# Designing a Two-Helix Minibinder Against an Anti-Sigma Factor

Target, an anti-sigma factor from an Actinomycetes bacterium (possibly one domain of it): MKTSTSASVDLALPLRKEYAQVLRLAVAGIASRLDFNWEQIEDIKLASEEAFLLVMQKKMDKNIHFNFLLRPDRIAVNVVNAHLGSFNMQSYEQKYSFFILTGLMDKVDVVPRNESYFDLKFVKKLY

Starting binder, a minibinder of 75 residues: SEEEIRRIQEALEVAGDKFARVFAEFKRVEEEHRAARGDRRRSAELQAQLSGLKAQLSGLGIELQRLLRELAAAQ

Anti-sigma factors bind sigma factors and so restrain transcription. The site used here lies mostly on target helices. It has a greasy, partly aromatic stretch (L46, L53, Y92, Y96, F99, I100, L104), two residues with little or no side chain bulk (T102, G103), and charged residues around them (D43, E49, E50, E93, K95, D106).

The binder meets this site with two helices. From helix 1, L12 lies against the target's Y96 and bonds to it through its own backbone, E13 hydrogen-bonds to Y92, and F19 and F23 reach the area around T102. From helix 2, I62, L64 and L68 supply nonpolar contacts, Q65 hydrogen-bonds to E50 and to the backbone of L46, K54 hydrogen-bonds to the backbone of T102 and M105, and R69 forms a salt bridge with E49.

Structures and outcomes alike are computed, not measured: a model predicts each complex, and its scoring of the interface decides whether a mutation counts as favorable. Each step starts from the best design so far.

## Step 1: G61->L and L68->I

Together, G61->L and L68->I are strongly disfavored by the calculation, and the best design so far is unchanged. Both positions are on helix 2. G61 only grazes the target's I100, while L68 rests against Y96. With both mutations in place, the model no longer settles on a trustworthy placement, so there are no new contacts to read. Leucine is much larger than glycine, and crowding at 61 is one possible reason, but the pair cannot tell us which mutation does the harm.

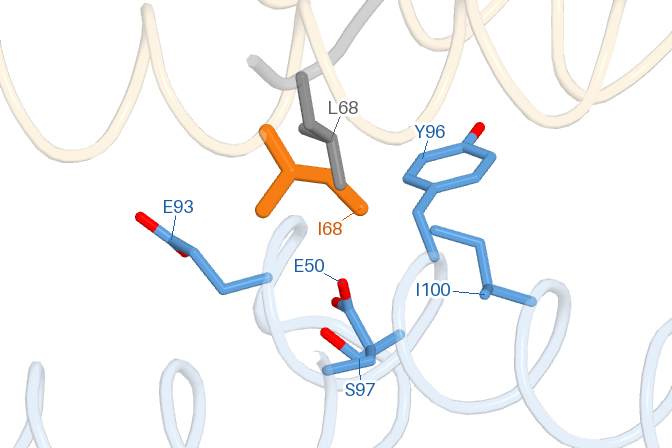
L68->I in close-up, with the old side chain gray, the new one orange, and the target's E50, E93, Y96, S97 and I100 blue. These views use one predicted model apiece and draw its polar contacts as dashes; the text counts only contacts that most of the models share.

## Step 2: G61->L and L68->F

This pair keeps G61->L but puts phenylalanine at 68, and the calculation again disfavors it strongly. The design before it stands. L68 starts from the same contact with the target's Y96, and once more no reliable pose emerges. An aromatic ring might be expected to suit a tyrosine, yet any such benefit does not show here. Since G61->L is common to both failed pairs, position 68 has still not been tested on its own.

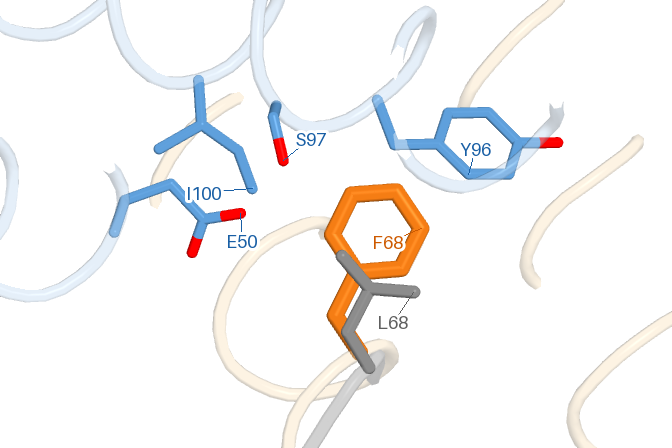
L68->F laid onto the earlier design's pose, with the target's E50, Y96, S97 and I100.

## Step 3: F19->L and L64->V

F19->L on helix 1 and L64->V on helix 2 are, as a pair, strongly disfavored, and neither is carried forward. F19 lies against the target's F99, T102 and G103; L64 covers Y96, F99 and I100. Both replacements are nonpolar but smaller, and the predicted placement becomes unreliable. A plausible inference is that lost bulk leaves the greasy surface less well covered, though the two losses cannot be separated.

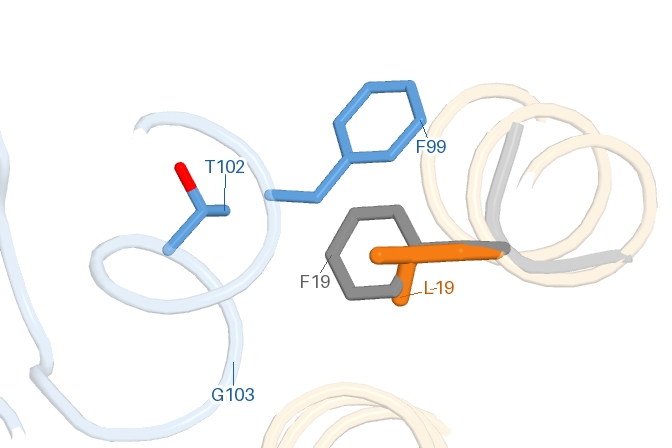
F19->L laid onto the earlier design's pose, with the target's F99, T102 and G103.

## Step 4: L64->W

L64->W, made alone, is strongly disfavored by the calculation, so leucine stays. This is the cleanest test of position 64, where leucine touches the target's Y96, F99 and I100. Tryptophan is also nonpolar, but far larger, and the model loses confidence in the pose. The likely inference is that this spot has limited room: being greasy is not enough if the side chain is too big.

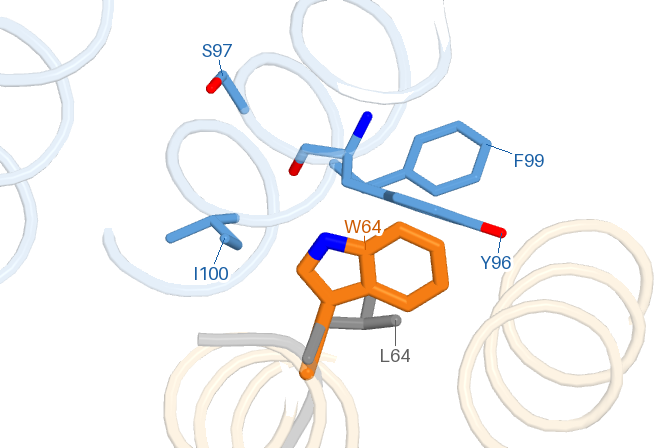
L64->W laid onto the earlier design's pose, with the target's Y96, S97, F99 and I100.

## Step 5: S51->D and S58->A

S51->D and S58->A, both on helix 2, are favored by the calculation as a pair, and this becomes the best design so far. Residue 51 has no steady contact with the target before or after. At 58, serine grazes the target's D43 and G103, while alanine grazes G103 and L104. Elsewhere, E13 loses its hydrogen bond to Y92. Alanine's nonpolar side chain may suit the neighborhood of L104 better than serine's hydroxyl, but the contacts are slight and do not really explain the gain, nor do they divide the credit.

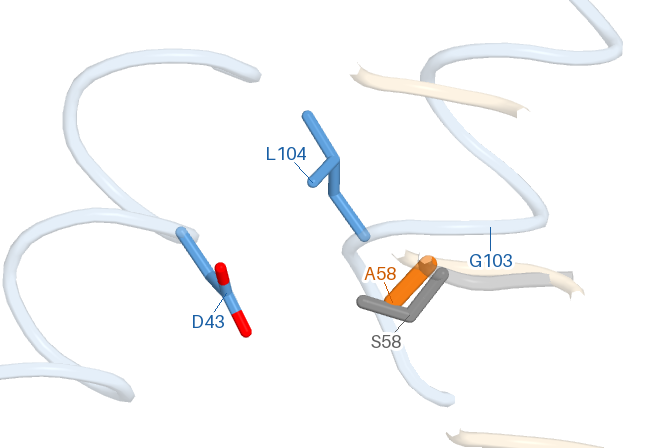
S58->A in close-up, with the target's D43, G103 and L104.

## Step 6: L12->D and I62->F

The calculation strongly disfavors L12->D combined with I62->F, and the best design so far keeps both original residues. On helix 1, L12 has its nonpolar contact and backbone hydrogen bond with the target's Y96; D12 has no steady contact at all. On helix 2, F62 touches both I100 and L104, where I62 touched only L104. The binder also sits differently on the target. Putting a charge where a greasy side chain met Y96 is a likely part of the problem, but the pairing leaves I62->F unjudged.

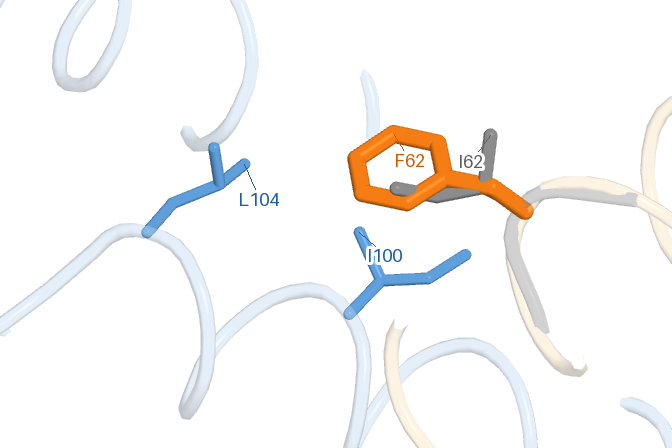
I62->F with the old binder laid onto the new pose, and the target's I100 and L104.

## Step 7: Q65->E and R69->Y

Q65->E and R69->Y together are strongly disfavored, and helix 2 stays as it was. Q65 hydrogen-bonds to the target's E50 and to the backbone of L46, and also lies against L46 and I100. R69 pairs with E49. After the mutations the pose is no longer dependable. Charge offers a reasonable inference: the pair adds a negative group near E50 and removes the positive one facing E49.

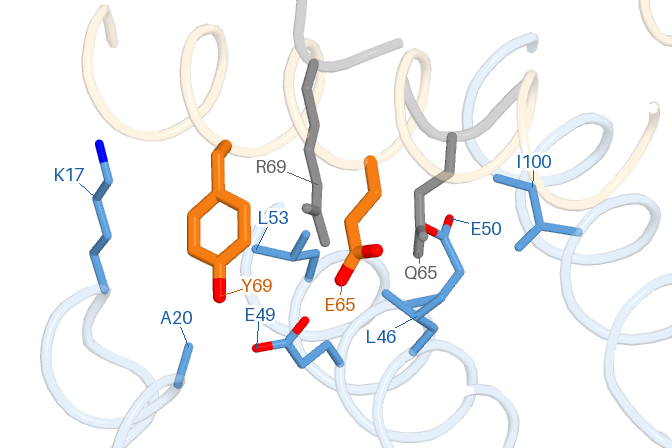
Q65->E and R69->Y in close-up, with the target's K17, A20, L46, E49, E50, L53 and I100.

## Step 8: F23->H

F23->H is neither favored nor disfavored by the calculation, and phenylalanine is retained. The residue is on helix 1, and its contact with the target's T102 is the same before and after. Histidine is more polar than phenylalanine but is also a flat aromatic ring, which may be why the contact survives.

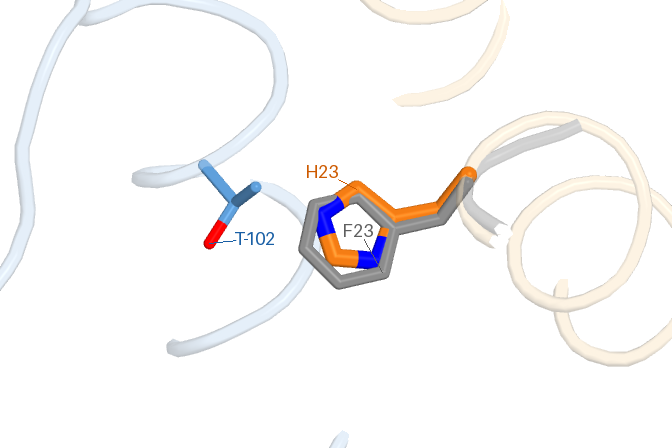
F23->H in close-up, with the target's T102.

## Step 9: L12->Q and R69->M

With L12->Q on helix 1 and R69->M on helix 2, the design is strongly disfavored and is not kept. The best design so far has L12 against the target's Y96 and R69 in a salt bridge with E49; in the new version the model cannot place the binder reliably. Methionine is uncharged, so it cannot replace that salt bridge, and glutamine is more polar than leucine. Either change could matter, and the step does not say which does.

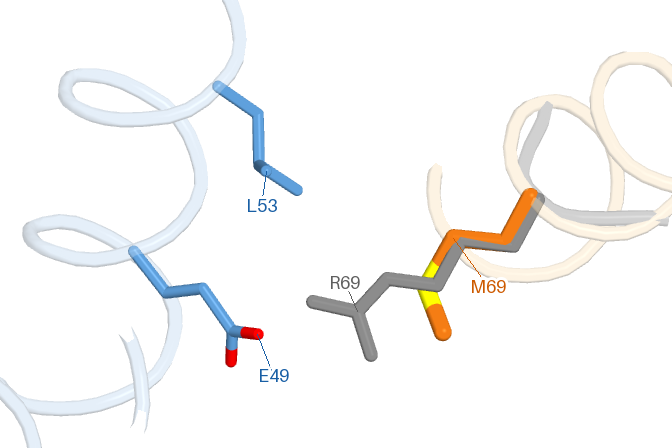
R69->M laid onto the earlier design's pose, with the target's E49 and L53.

## Step 10: G61->A and Q65->A

G61->A and Q65->A are favored as a pair, and the result is the new best design so far. A61 now makes real contact with the target's I100, G103 and L104, where glycine only grazed I100. A65 gives up the hydrogen bonds to E50 and the L46 backbone but still rests against L46 and I100. I62 loses its contact with L104. It seems that small nonpolar side chains suit this part of the surface, even at the price of hydrogen bonds, though the share owed to each mutation is unknown.

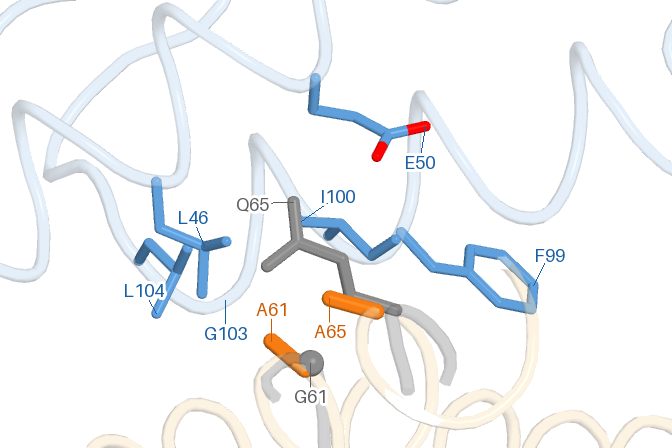
Q65->A and G61->A in close-up, with the target's L46, E50, F99, I100, G103 and L104.

## Step 11: K54->Y and A65->Y

K54->Y and A65->Y are strongly disfavored in combination, so K54 and A65 remain. In the best design so far, K54 lies lightly near the target's D106, and A65 sits against L46 and I100. The double mutant has no dependable pose. Tyrosine is far bulkier than alanine and lacks lysine's positive charge, so either position could be responsible.

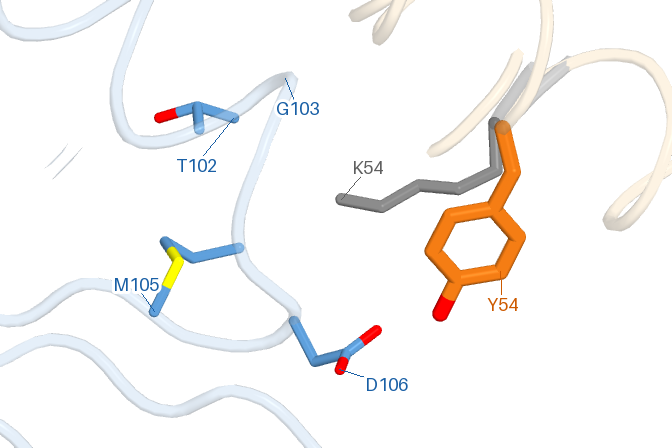
K54->Y laid onto the earlier design's pose, with the target's T102, G103, M105 and D106.

## Step 12: A58->L and L68->F

The calculation strongly disfavors A58->L with L68->F, and neither is adopted. Judged by contacts alone, this is surprising: L58 now meets the target's I100 and L104 firmly, and F68 touches Y92 as well as Y96. But the whole binder has shifted to a different pose. Added bulk may be what forces the shift, and the lesson is that more contact at two positions need not mean a better predicted interface.

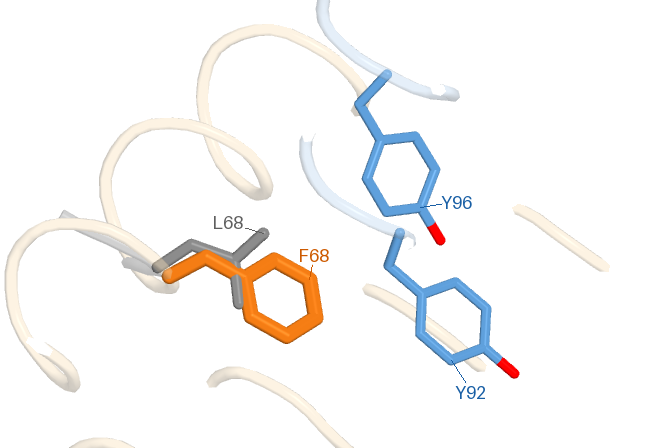
L68->F with the old binder laid onto the new pose, and the target's Y92 and Y96.

## Step 13: L57->R

L57->R, a single mutation on helix 2, is disfavored, plainly though less severely than many before it. Leucine stays. R57 actually gains contact with the target's G103, which L57 only brushes. Meanwhile F19 and F23, over on helix 1, both lose their contact with T102. A large charged side chain probably fits poorly beside these nonpolar contacts.

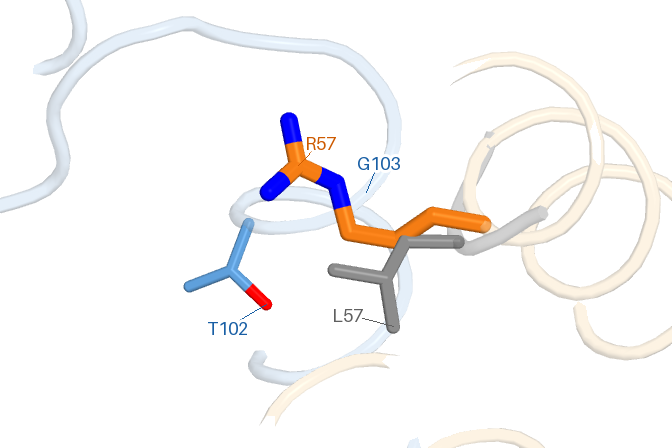
L57->R in close-up, with the target's T102 and G103.

## Step 14: F19->H and R69->F

F19->H and R69->F are strongly disfavored together, leaving the best design so far in place. F19 covers the target's F99, T102 and G103, and R69 holds its salt bridge with E49; the new pose is not reliable enough to compare. Histidine is more polar than phenylalanine, and phenylalanine at 69 has no charge to offer E49. Both are reasonable suspects.

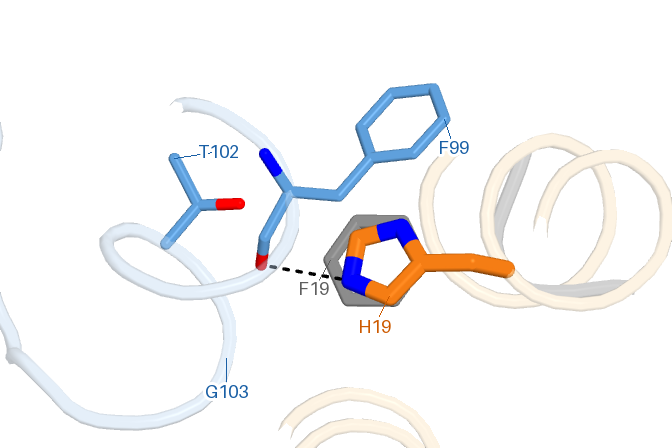
F19->H in close-up, with the target's F99, T102 and G103.

## Step 15: F23->Y

F23->Y leaves the calculation indifferent, and F23 is kept. Tyrosine touches the target's T102 just as phenylalanine does. It is essentially the same ring with a hydroxyl added, and together with F23->H it suggests that this position tolerates a change of aromatic residue.

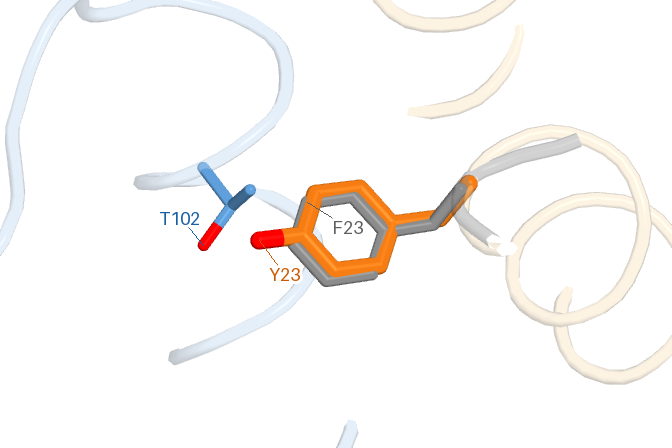
F23->Y in close-up, with the target's T102.

## Step 16: K18->E

K18->E makes no real difference to the calculation, so lysine stays. Although the mutation reverses the charge, this helix 1 residue has no steady contact with the target in either form, which probably explains the indifference.

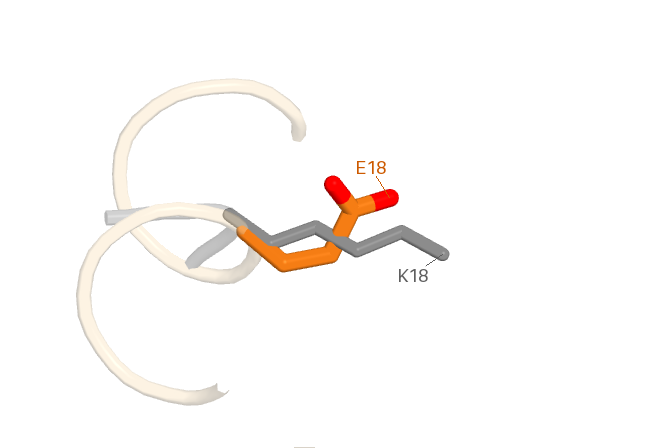
K18->E in close-up, with no target residue close enough to be drawn.

## Step 17: E13->D

E13->D, made alone on helix 1, is favored and becomes the best design so far. E13 had been only grazing the target's Y96. D13 hydrogen-bonds to Y92 and Y96, lies against Y92, and forms a salt bridge with K95. Q9, L12 and L68 all gain contact with Y92, while L68 gives up Y96. The charge is the same in both residues, so the shorter side chain presumably fits better here.

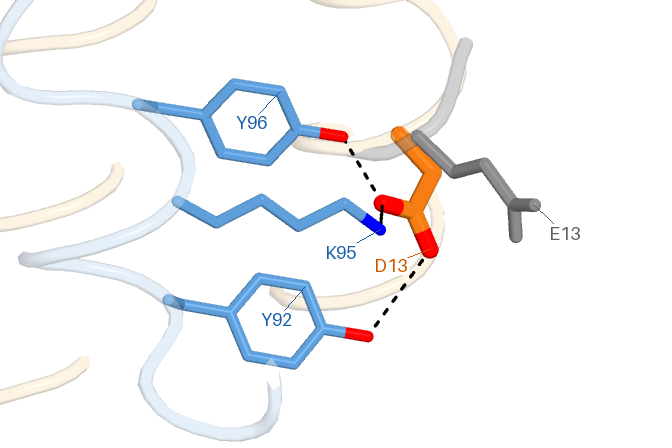
E13->D in close-up, with the target's Y92, K95 and Y96.

## The final design

The design from step 17 is the overall best, and the calculation favors it strongly over the start. It carries E13->D, S51->D, S58->A, G61->A and Q65->A: SEEEIRRIQEALDVAGDKFARVFAEFKRVEEEHRAARGDRRRSAELQAQLDGLKAQLAGLAIELARLLRELAAAQ

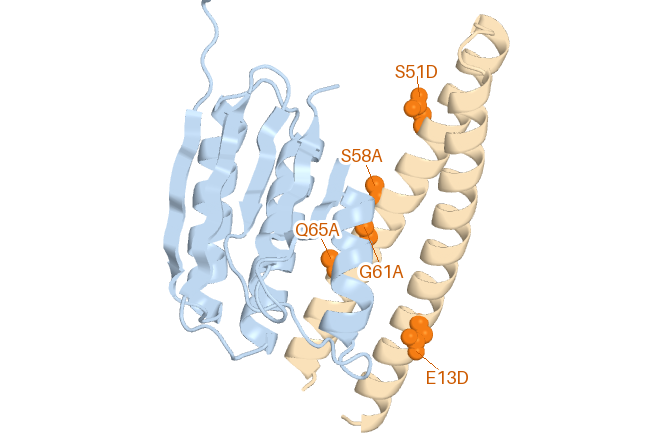
The whole final complex, with the target pale blue, the binder pale orange, and the side chains that differ from the start as orange spheres.

## What this target wants from a binder

The predictions favor a greasy core with well-placed charges around it. On helix 1, L12 should stay nonpolar to meet the target's Y92 and Y96, since both polar replacements fared badly, if always in company. F19 looks best as phenylalanine against F99, T102 and G103, with the same caution. Position 23 accepts phenylalanine, tyrosine or histidine beside T102. Position 13 favors aspartate, whose short acidic side chain reaches Y92, K95 and Y96.

On helix 2, leucine at 64 is the safest choice over Y96, F99 and I100: tryptophan alone is strongly disfavored, and valine failed in a pair. Leucine at 68 also looks worth keeping, though its replacements were never tried alone. Small alanines at 58, 61 and 65 belong to the favored designs, and larger residues there appear only in disfavored ones. A positive charge at 69 matches E49 and E50, and every uncharged replacement came in a failed pair. In the final model, K54 likewise pairs with D106.

What to avoid, then, is bulk where helix 2 runs close to the target, charge in place of a greasy contact, and judging a mutation by its contact count alone. Whether any of these designs truly binds remains for experiment to show.